Interviewer: How does a binder grip a surface where acidic side chains lie among hydrophobic ones? That is the problem at this site on an acyl carrier protein from Amycolatopsis.

The target sequence is: MPSSHPAPAAEEIFDLLTEIGLDAETLAEADSSTRLRADLALSSVETTDLQLELTARFGLAVNLWDTEDYTLGQLAELAGAAVSR

The starting minibinder is: SSKKAKLKEELKDMLEYLRAIGGEDLYKEMDRLVDELLASKTADELDEKVRIPVGAFRAKHRGRAKDVMDIIRKILRFTWNNLIVIVRAEENQ

Predicted complex (target, then binder):
């Protein structure tokens, strides 16, 4: 049986959102179900920065400009899978 | 508009700081990019410029020193946060 894997990608995504400029109070209330647009209200500049950094740090090829409103949990899962490649 | 000219004036100190720490070429690229954003007539046009030309600029300059990247982010956030309000107000006239 493979051992339980910690979720370092989720921790790294929170750190990235802080670097992008989201305030600590907003992030303190966020969880894996928090949506980028509906809950965090990312501006287009923040979205561009996030997309760039997800690719650079995790090799994640996700289009944050498409119709899907990703959750932080979805991003963490996708980032973990991308790093495993 | 006079609001856009005022916004550009408010960016002057940040742009000069970018010039001092990032160099003349980076300053000219950012200055040109800010002017391109200021020319936007609608929110959709502004967001398209953020998605493509600003995105390309950010990718090109990823890997610069932390203080350079910090001021780049600061300039872009300040520009967008103020400009979107101006553009939406003008769009609804």
């Amino acid at each position: 049986m493979p051992s339980s894997h910690p979720a370092p990608a989720a921790e790294e995504i929170f750190d990235l959102l802080t670097e992008i400029g989201l305030d600590a109070e907003t992030l303190a209330e966020a969880d894996s179900s928090t949506r980028l647009r509906a809950d965090l209200a990312l501006s287009s500049v923040e979205t561009t920065d996030l997309q760039l950094e997800l690719t650079a740090r995790f090799g994640l090829a996700v289009n944050l400009w498409d119709t899907e409103d990703y959750t932080l949990g979805q991003l963490a899962e996708l980032a973990g899978a991308a790093v495993s490649r | 508009s006079s609001k856009k000219a005022k916004l550009k004036e408010e960016l002057k100190d940040m742009l000069e700081y970018l010039r001092a720490i990032g160099g003349e070429d980076l300053y000219k690229e950012m200055d040109r990019l800010v002017d391109e954003l200021l020319a936007s007539k609608t929110a959709d046009e502004l967001d398209e410029k953020v998605r493509i030309p600003v995105g390309a600029f950010r990718a090109k300059h990823r890997g610069r020193a932390k203080d350079v990247m910090d001021i780049i982010r600061k300039i872009l956030r300040f520009t967008w946060n103020n400009l979107i309000v101006i553009v939406r107000a003008e769009e609804n006239q």

Designer: Charges need partners and nonpolar patches need cover. Binder Arg58, Arg62 and Arg77 start out paired with target Asp49, Glu53 and Glu46, respectively. Binder Asp47, Val50 and Trp80 gather around target Ser44, while binder Arg51 rests against target Trp65. All structures and binding outcomes here are computed, with no experiment behind them.

Interviewer: Are the binder substitutions Arg77Asn and Arg88Ile together expected to enhance or reduce affinity?

Designer: Expected to reduce it. Arg77, on helix 4, bridges to target Glu46 and hydrogen-bonds to the backbone of target Ile20. Short, neutral asparagine does neither. That probably explains the drop, since position 88 makes no lasting contact either way.

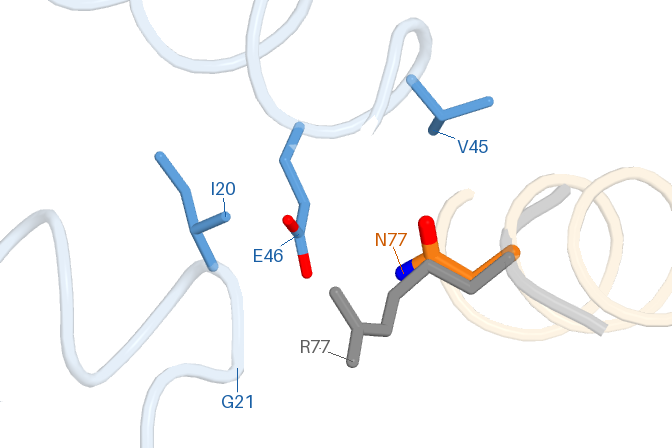
Arg77Asn near target Ile20, Gly21, Val45 and Glu46, with the old side chain gray, the new orange and target residues blue. The close-ups each come from a single predicted structure, whose polar contacts are dashed; a bond that most other predictions lack is treated as absent in the text.

Interviewer: Assume Arg58Gln, Arg62His and Arg77Ile are introduced. Is binding predicted to drop?

Designer: Yes, predicted to drop steeply, with no reliable bound arrangement. These arginines span helix 3, the following loop and helix 4. Removing them together plausibly leaves the target's acids without partners.

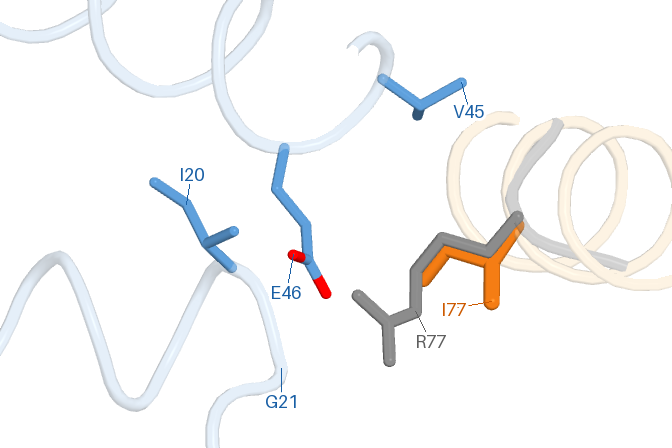
Arg77Ile overlaid on the earlier pose, beside target Ile20, Gly21, Val45 and Glu46.

Interviewer: Is the candidate with Arg51Gln, Arg58Tyr and Arg62Tyr a stronger binder?

Designer: No, it is predicted to bind about as well, so the starting design remains the incumbent. Gln51 still touches target Trp65. Tyr58 lies across target Val45, Thr48, Asp49 and Leu52, and Tyr62 hydrogen-bonds to target Glu53. Ring packing and hydrogen bonding may offset the lost salt bridges.

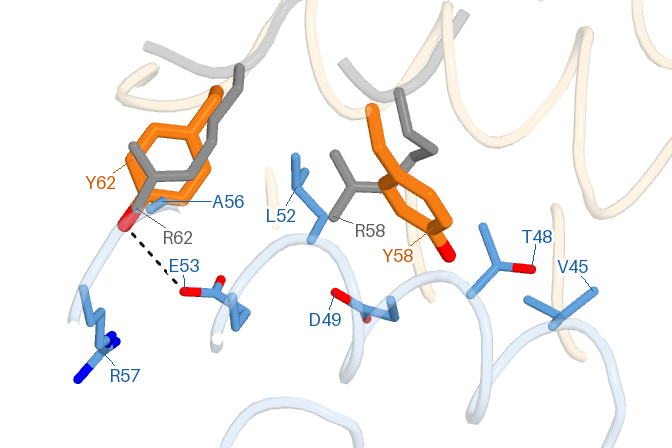
Arg58Tyr and Arg62Tyr with target Val45, Thr48, Asp49, Leu52, Glu53 and Ala56.

Interviewer: Does combining Asp47Lys, Arg77Lys and Trp80Phe improve binding?

Designer: No, predicted binding is much worse, and the binder's placement becomes uncertain. Asp47 and Trp80 both hydrogen-bond to target Ser44. Lysine changes the charge and reach at 47, phenylalanine lacks a polar group, and Lys77 lacks arginine's broad hydrogen-bonding tip. Any could contribute.

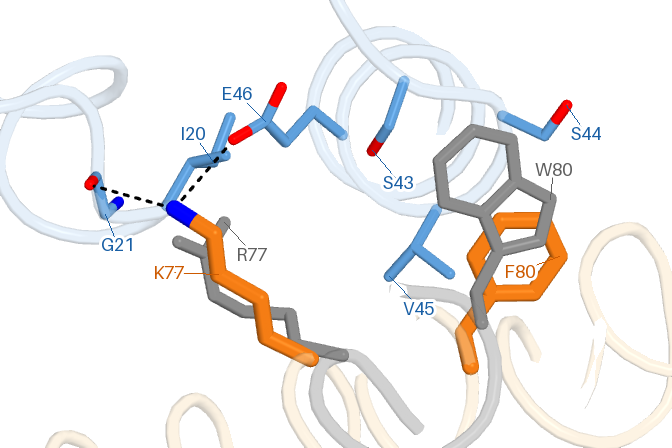
Arg77Lys and Trp80Phe near target Ile20, Gly21, Ser43, Ser44, Val45 and Glu46.

Interviewer: How do Ile71Leu and Trp80Tyr change affinity?

Designer: They are predicted to raise it, and this becomes the incumbent. On helix 4, Tyr80 keeps tryptophan's hydrogen bond to target Ser44 and fits against Ser43, Ser44 and Val45 there. Binder Arg58 also gains a bridge to target Glu53, though binder Arg73 nears the like-charged target Arg57. Leu71 makes no lasting contact but could act indirectly.

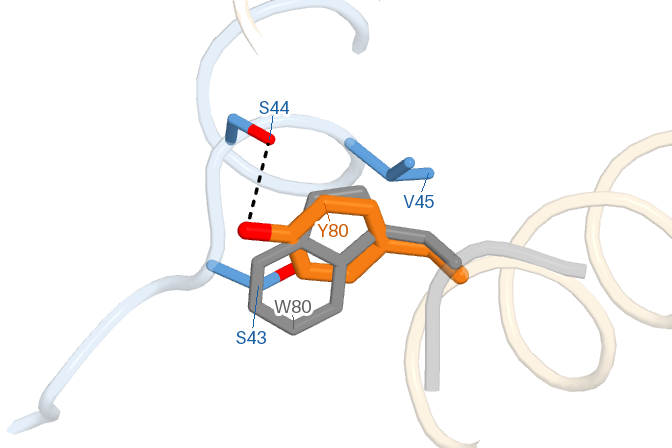
Trp80Tyr beside target Ser43, Ser44 and Val45.

Interviewer: Should Val50Leu, Arg62Leu and Arg77Ala enhance or reduce affinity?

Designer: They are expected to reduce it sharply, leaving no dependable complex. Leucine and alanine cannot replace the arginines' bridges to target Glu53 and Glu46. On helix 3, Leu50 also adds bulk where valine meets target Ser44 and Val45.

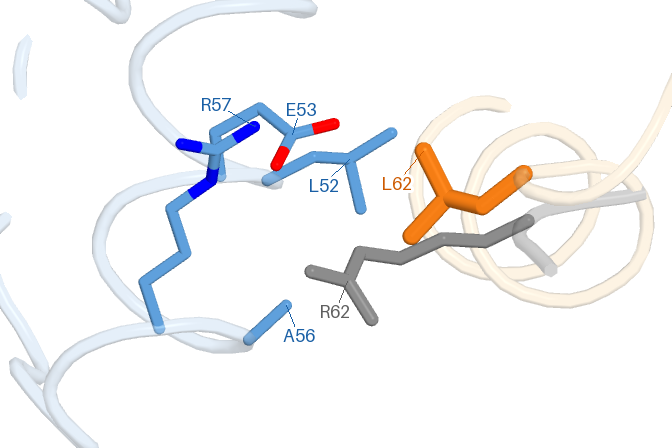
Arg62Leu near target Leu52, Glu53, Ala56 and Arg57.

Interviewer: With Asp47His, Pro53His and Gly63Lys, is binding predicted to drop?

Designer: Yes, heavily. His47, on helix 3, only grazes target Ser44, losing aspartate's hydrogen bond, and binder Val50 loses its backbone hydrogen bond to target Thr48. The ring may fit poorly, although positions 53 and 63 could matter without touching the target.

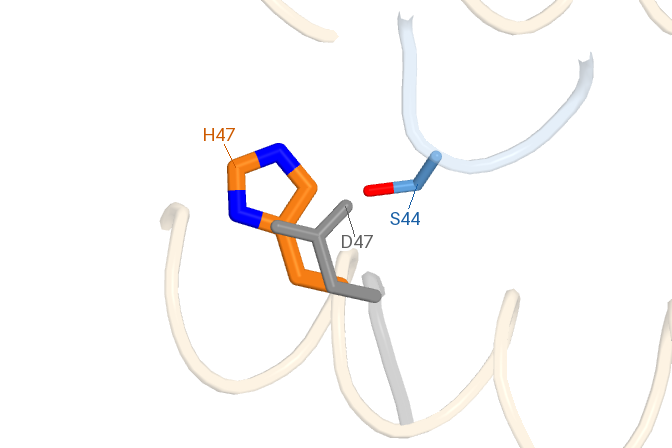
Asp47His beside target Ser44.

Interviewer: Do Arg58Tyr and Arg73His make a stronger binder?

Designer: No, a far weaker one in the prediction, without a trustworthy docking. In the incumbent, both arginines bridge to target Asp49 and Glu53. Tyr58 is tolerated in an earlier combination, so suspicion falls on short, mostly neutral His73 in helix 4, or on losing both charges together.

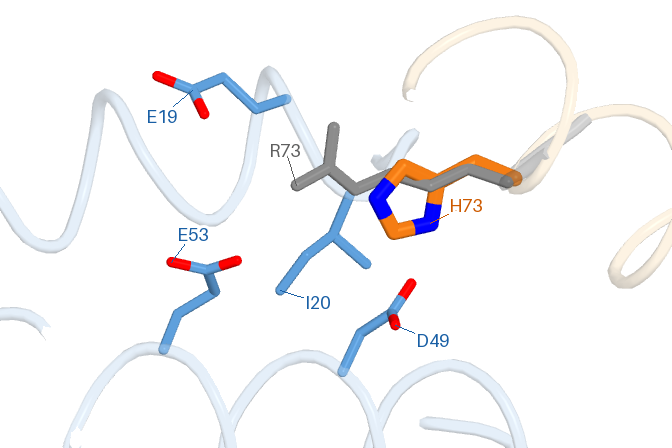
Arg73His superimposed on the earlier pose, near target Glu19, Ile20, Asp49 and Glu53.

Interviewer: Do Gly55Asp and Tyr80Gln improve binding?

Designer: No, modelled binding is much worse, with no credible placement. Glutamine gives up the ring that covers target Ser43 through Val45. On helix 3, Gly55 just brushes target Thr48, so aspartate may add crowding and unwelcome negative charge.

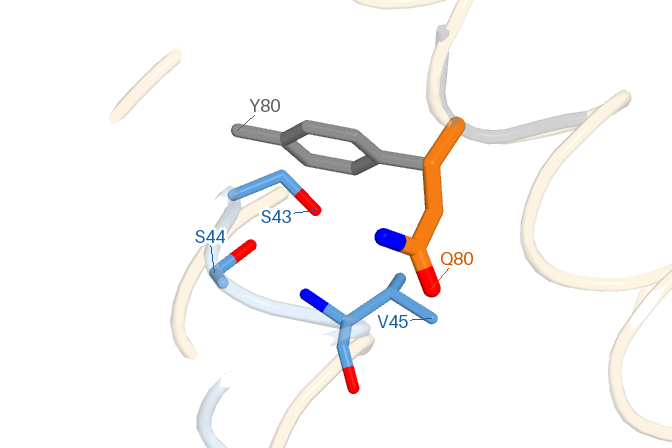
Tyr80Gln placed on the earlier pose, with target Ser43, Ser44 and Val45.

Interviewer: What do Val34Ile, Asp47Asn and Arg58Leu do to affinity?

Designer: They raise predicted affinity greatly, giving a new incumbent. Asn47 keeps the hydrogen bond to target Ser44 while shedding a negative charge near an acidic surface. Leu58 gives up its bridges and rests against target Asp49, but binder Arg73 still pairs with Asp49 and Glu53. Binder Ala59 now meets target Leu52, and Arg73 meets target Ile20, suggesting a closer fit. Ile34, on helix 2, makes no lasting contact, and the credit cannot be divided.

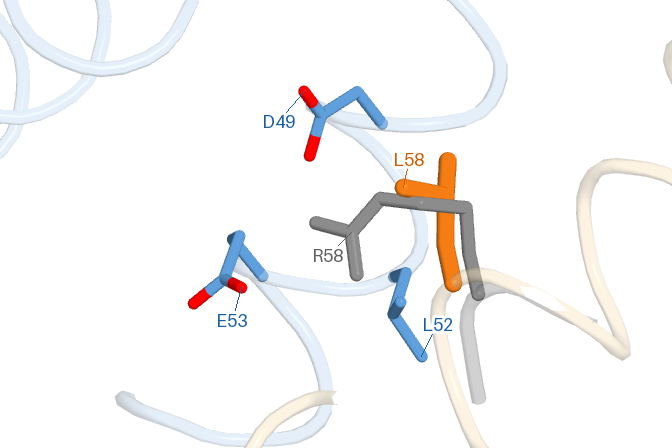
Arg58Leu near target Asp49, Leu52 and Glu53.

Interviewer: Are Arg62Asn, Arg73Ala and Leu76His expected to help or hurt affinity?

Designer: Expected to hurt it severely, and no convincing complex emerges. With Leu58 in place, these arginines supply the remaining bridges to target Asp49 and Glu53, so losing both is probably costly. His76 also brings polarity to a spot skimming target Val45.

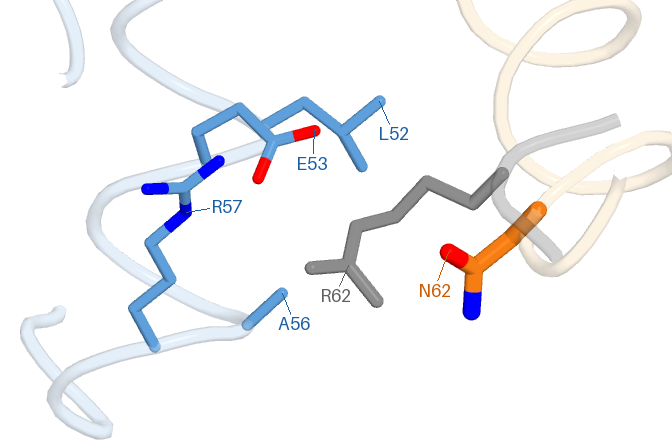
Arg62Asn overlaid on the earlier pose, near target Leu52, Glu53, Ala56 and Arg57.

Interviewer: Assume Val50Glu, Leu58Asn and Arg62Val. Is binding predicted to fall?

Designer: Yes, a long way, and the docking is unresolved. Glu50 puts an acid where valine contacts target Ser44 and Val45. Asn58 offers less nonpolar surface, and Val62 cannot pair with target Glu53. The harm may be shared.

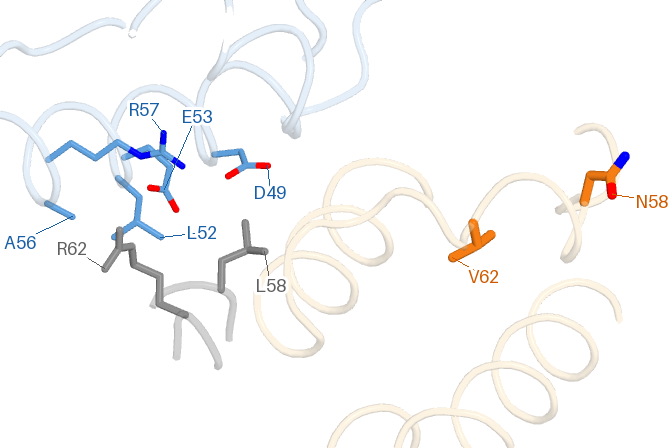
Arg62Val and Leu58Asn on the earlier pose, with target Asp49, Leu52, Glu53 and Ala56.

Interviewer: Is the Asn47Arg, Arg51Met and Tyr80His candidate a stronger binder?

Designer: No, it is predicted to be much weaker, with no reliable orientation. Long Arg47 and smaller His80 may both miss the hydrogen bonds their predecessors make to target Ser44. Whether Met51 suits target Trp65 remains unclear.

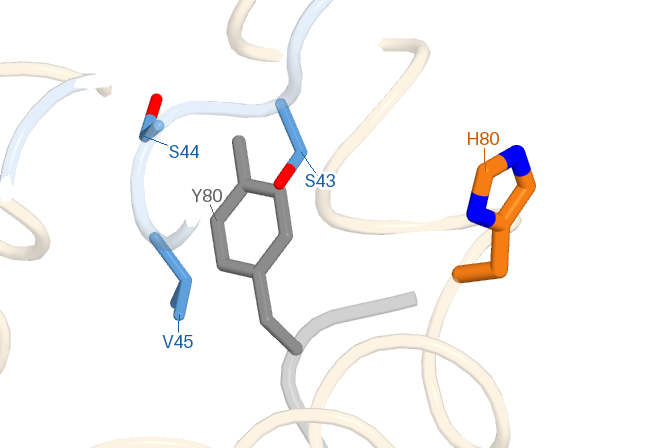
Tyr80His superimposed on the earlier pose, beside target Ser43, Ser44 and Val45.

Interviewer: Do Arg51Phe, Gly55Arg and Arg77Met improve binding?

Designer: No, computed binding is far worse, and no placement is convincing. Methionine cannot reproduce Arg77's bridge to target Glu46 or its hydrogen bond to the backbone of target Gly21. Arg55 may crowd target Thr48 and Leu52, while Phe51 brings a rigid ring toward target Trp65.

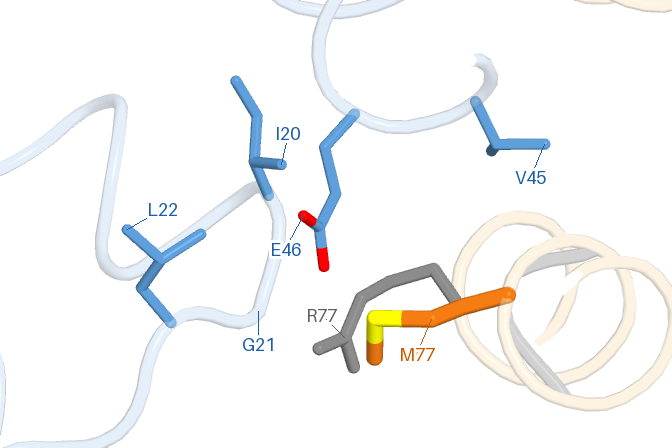
Arg77Met placed on the earlier pose, near target Ile20, Gly21, Val45 and Glu46.

Interviewer: How do Tyr17Arg, Pro53Asp and Ala56Glu change affinity?

Designer: They are predicted to raise it, and this candidate becomes the incumbent. None of these positions holds a lasting target contact before or after, so contacts do not explain the gain. Position 17 lies on helix 1 and the others on helix 3, which removing a proline might steady.

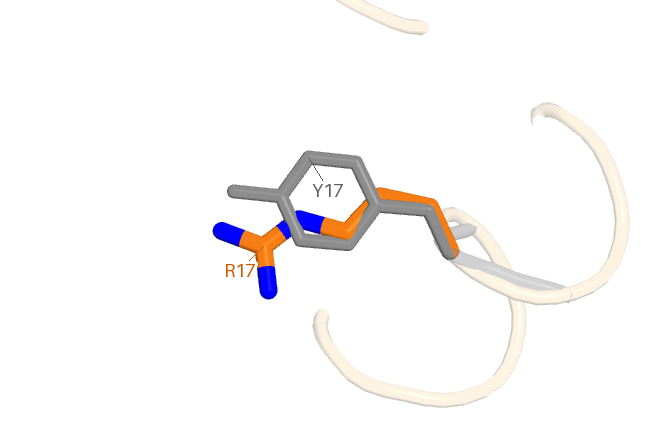
Tyr17Arg, with no target residue close enough to be drawn.

Interviewer: Are Val50Leu, Arg73Lys and Tyr80Ser expected to enhance or reduce affinity?

Designer: Expected to reduce it greatly. Lys73 keeps the bridge to target Asp49 but loses target Glu53 and Ile20. Ser80 loses the hydrogen bond to target Ser44 and hardly reaches target Val45. Leu50 leaves Val45 too, though it gains a backbone hydrogen bond to target Thr48, and binder Arg77 lets go of target Gly21. Keeping the positive charge seems insufficient to preserve the interface.

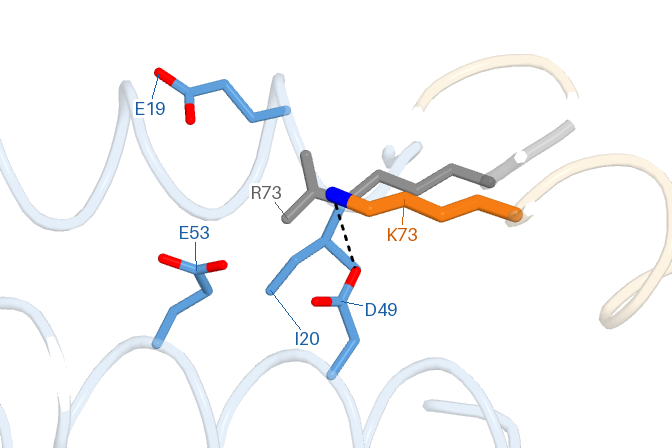
Arg73Lys near target Glu19, Ile20, Asp49 and Glu53.

Interviewer: Which design is best overall?

Designer: The one carrying Tyr17Arg, Val34Ile, Asp47Asn, Pro53Asp, Ala56Glu, Arg58Leu, Ile71Leu and Trp80Tyr. It is predicted to bind far better than the start, with a confidently modelled interface.

Its sequence is: SSKKAKLKEELKDMLERLRAIGGEDLYKEMDRLIDELLASKTADELNEKVRIDVGEFLAKHRGRAKDVMDLIRKILRFTYNNLIVIVRAEENQ

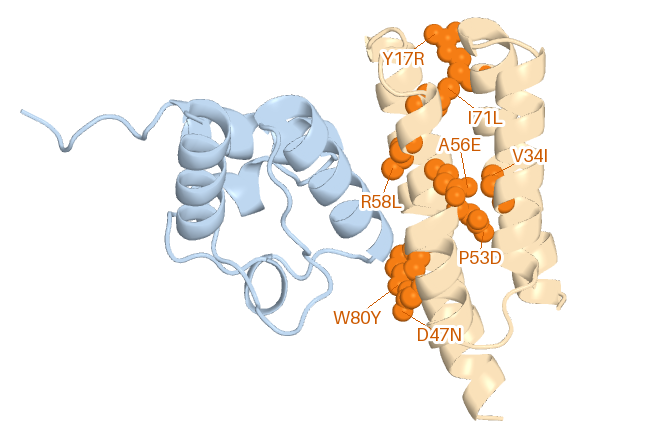
The whole final complex, with the target pale blue, the binder pale orange and side chains that differ from the start as orange spheres.

Interviewer: What does this target want from a binder?

Designer: The predictions favor arginine at binder position 77, reaching target Glu46 and the nearby loop backbone, and at 73, spanning target Asp49 and Glu53. Arg62 also serves Glu53, though tyrosine is tolerated there in one combination. Around target Ser44 and Val45, they favor a compact hydrogen-bonding residue such as Asn47, a small hydrophobic Val50 and a ring with a polar group such as Tyr80. Leu58 and Ala59 add packing against target Asp49 and Leu52, and Arg51 covers target Trp65.

They disfavor stripping several arginines from the acidic patch, replacing those at 73 or 77, enlarging 47, 50 or 55, and dropping the ring at 80. Because the substitutions come in groups, these preferences are inferences about individual positions.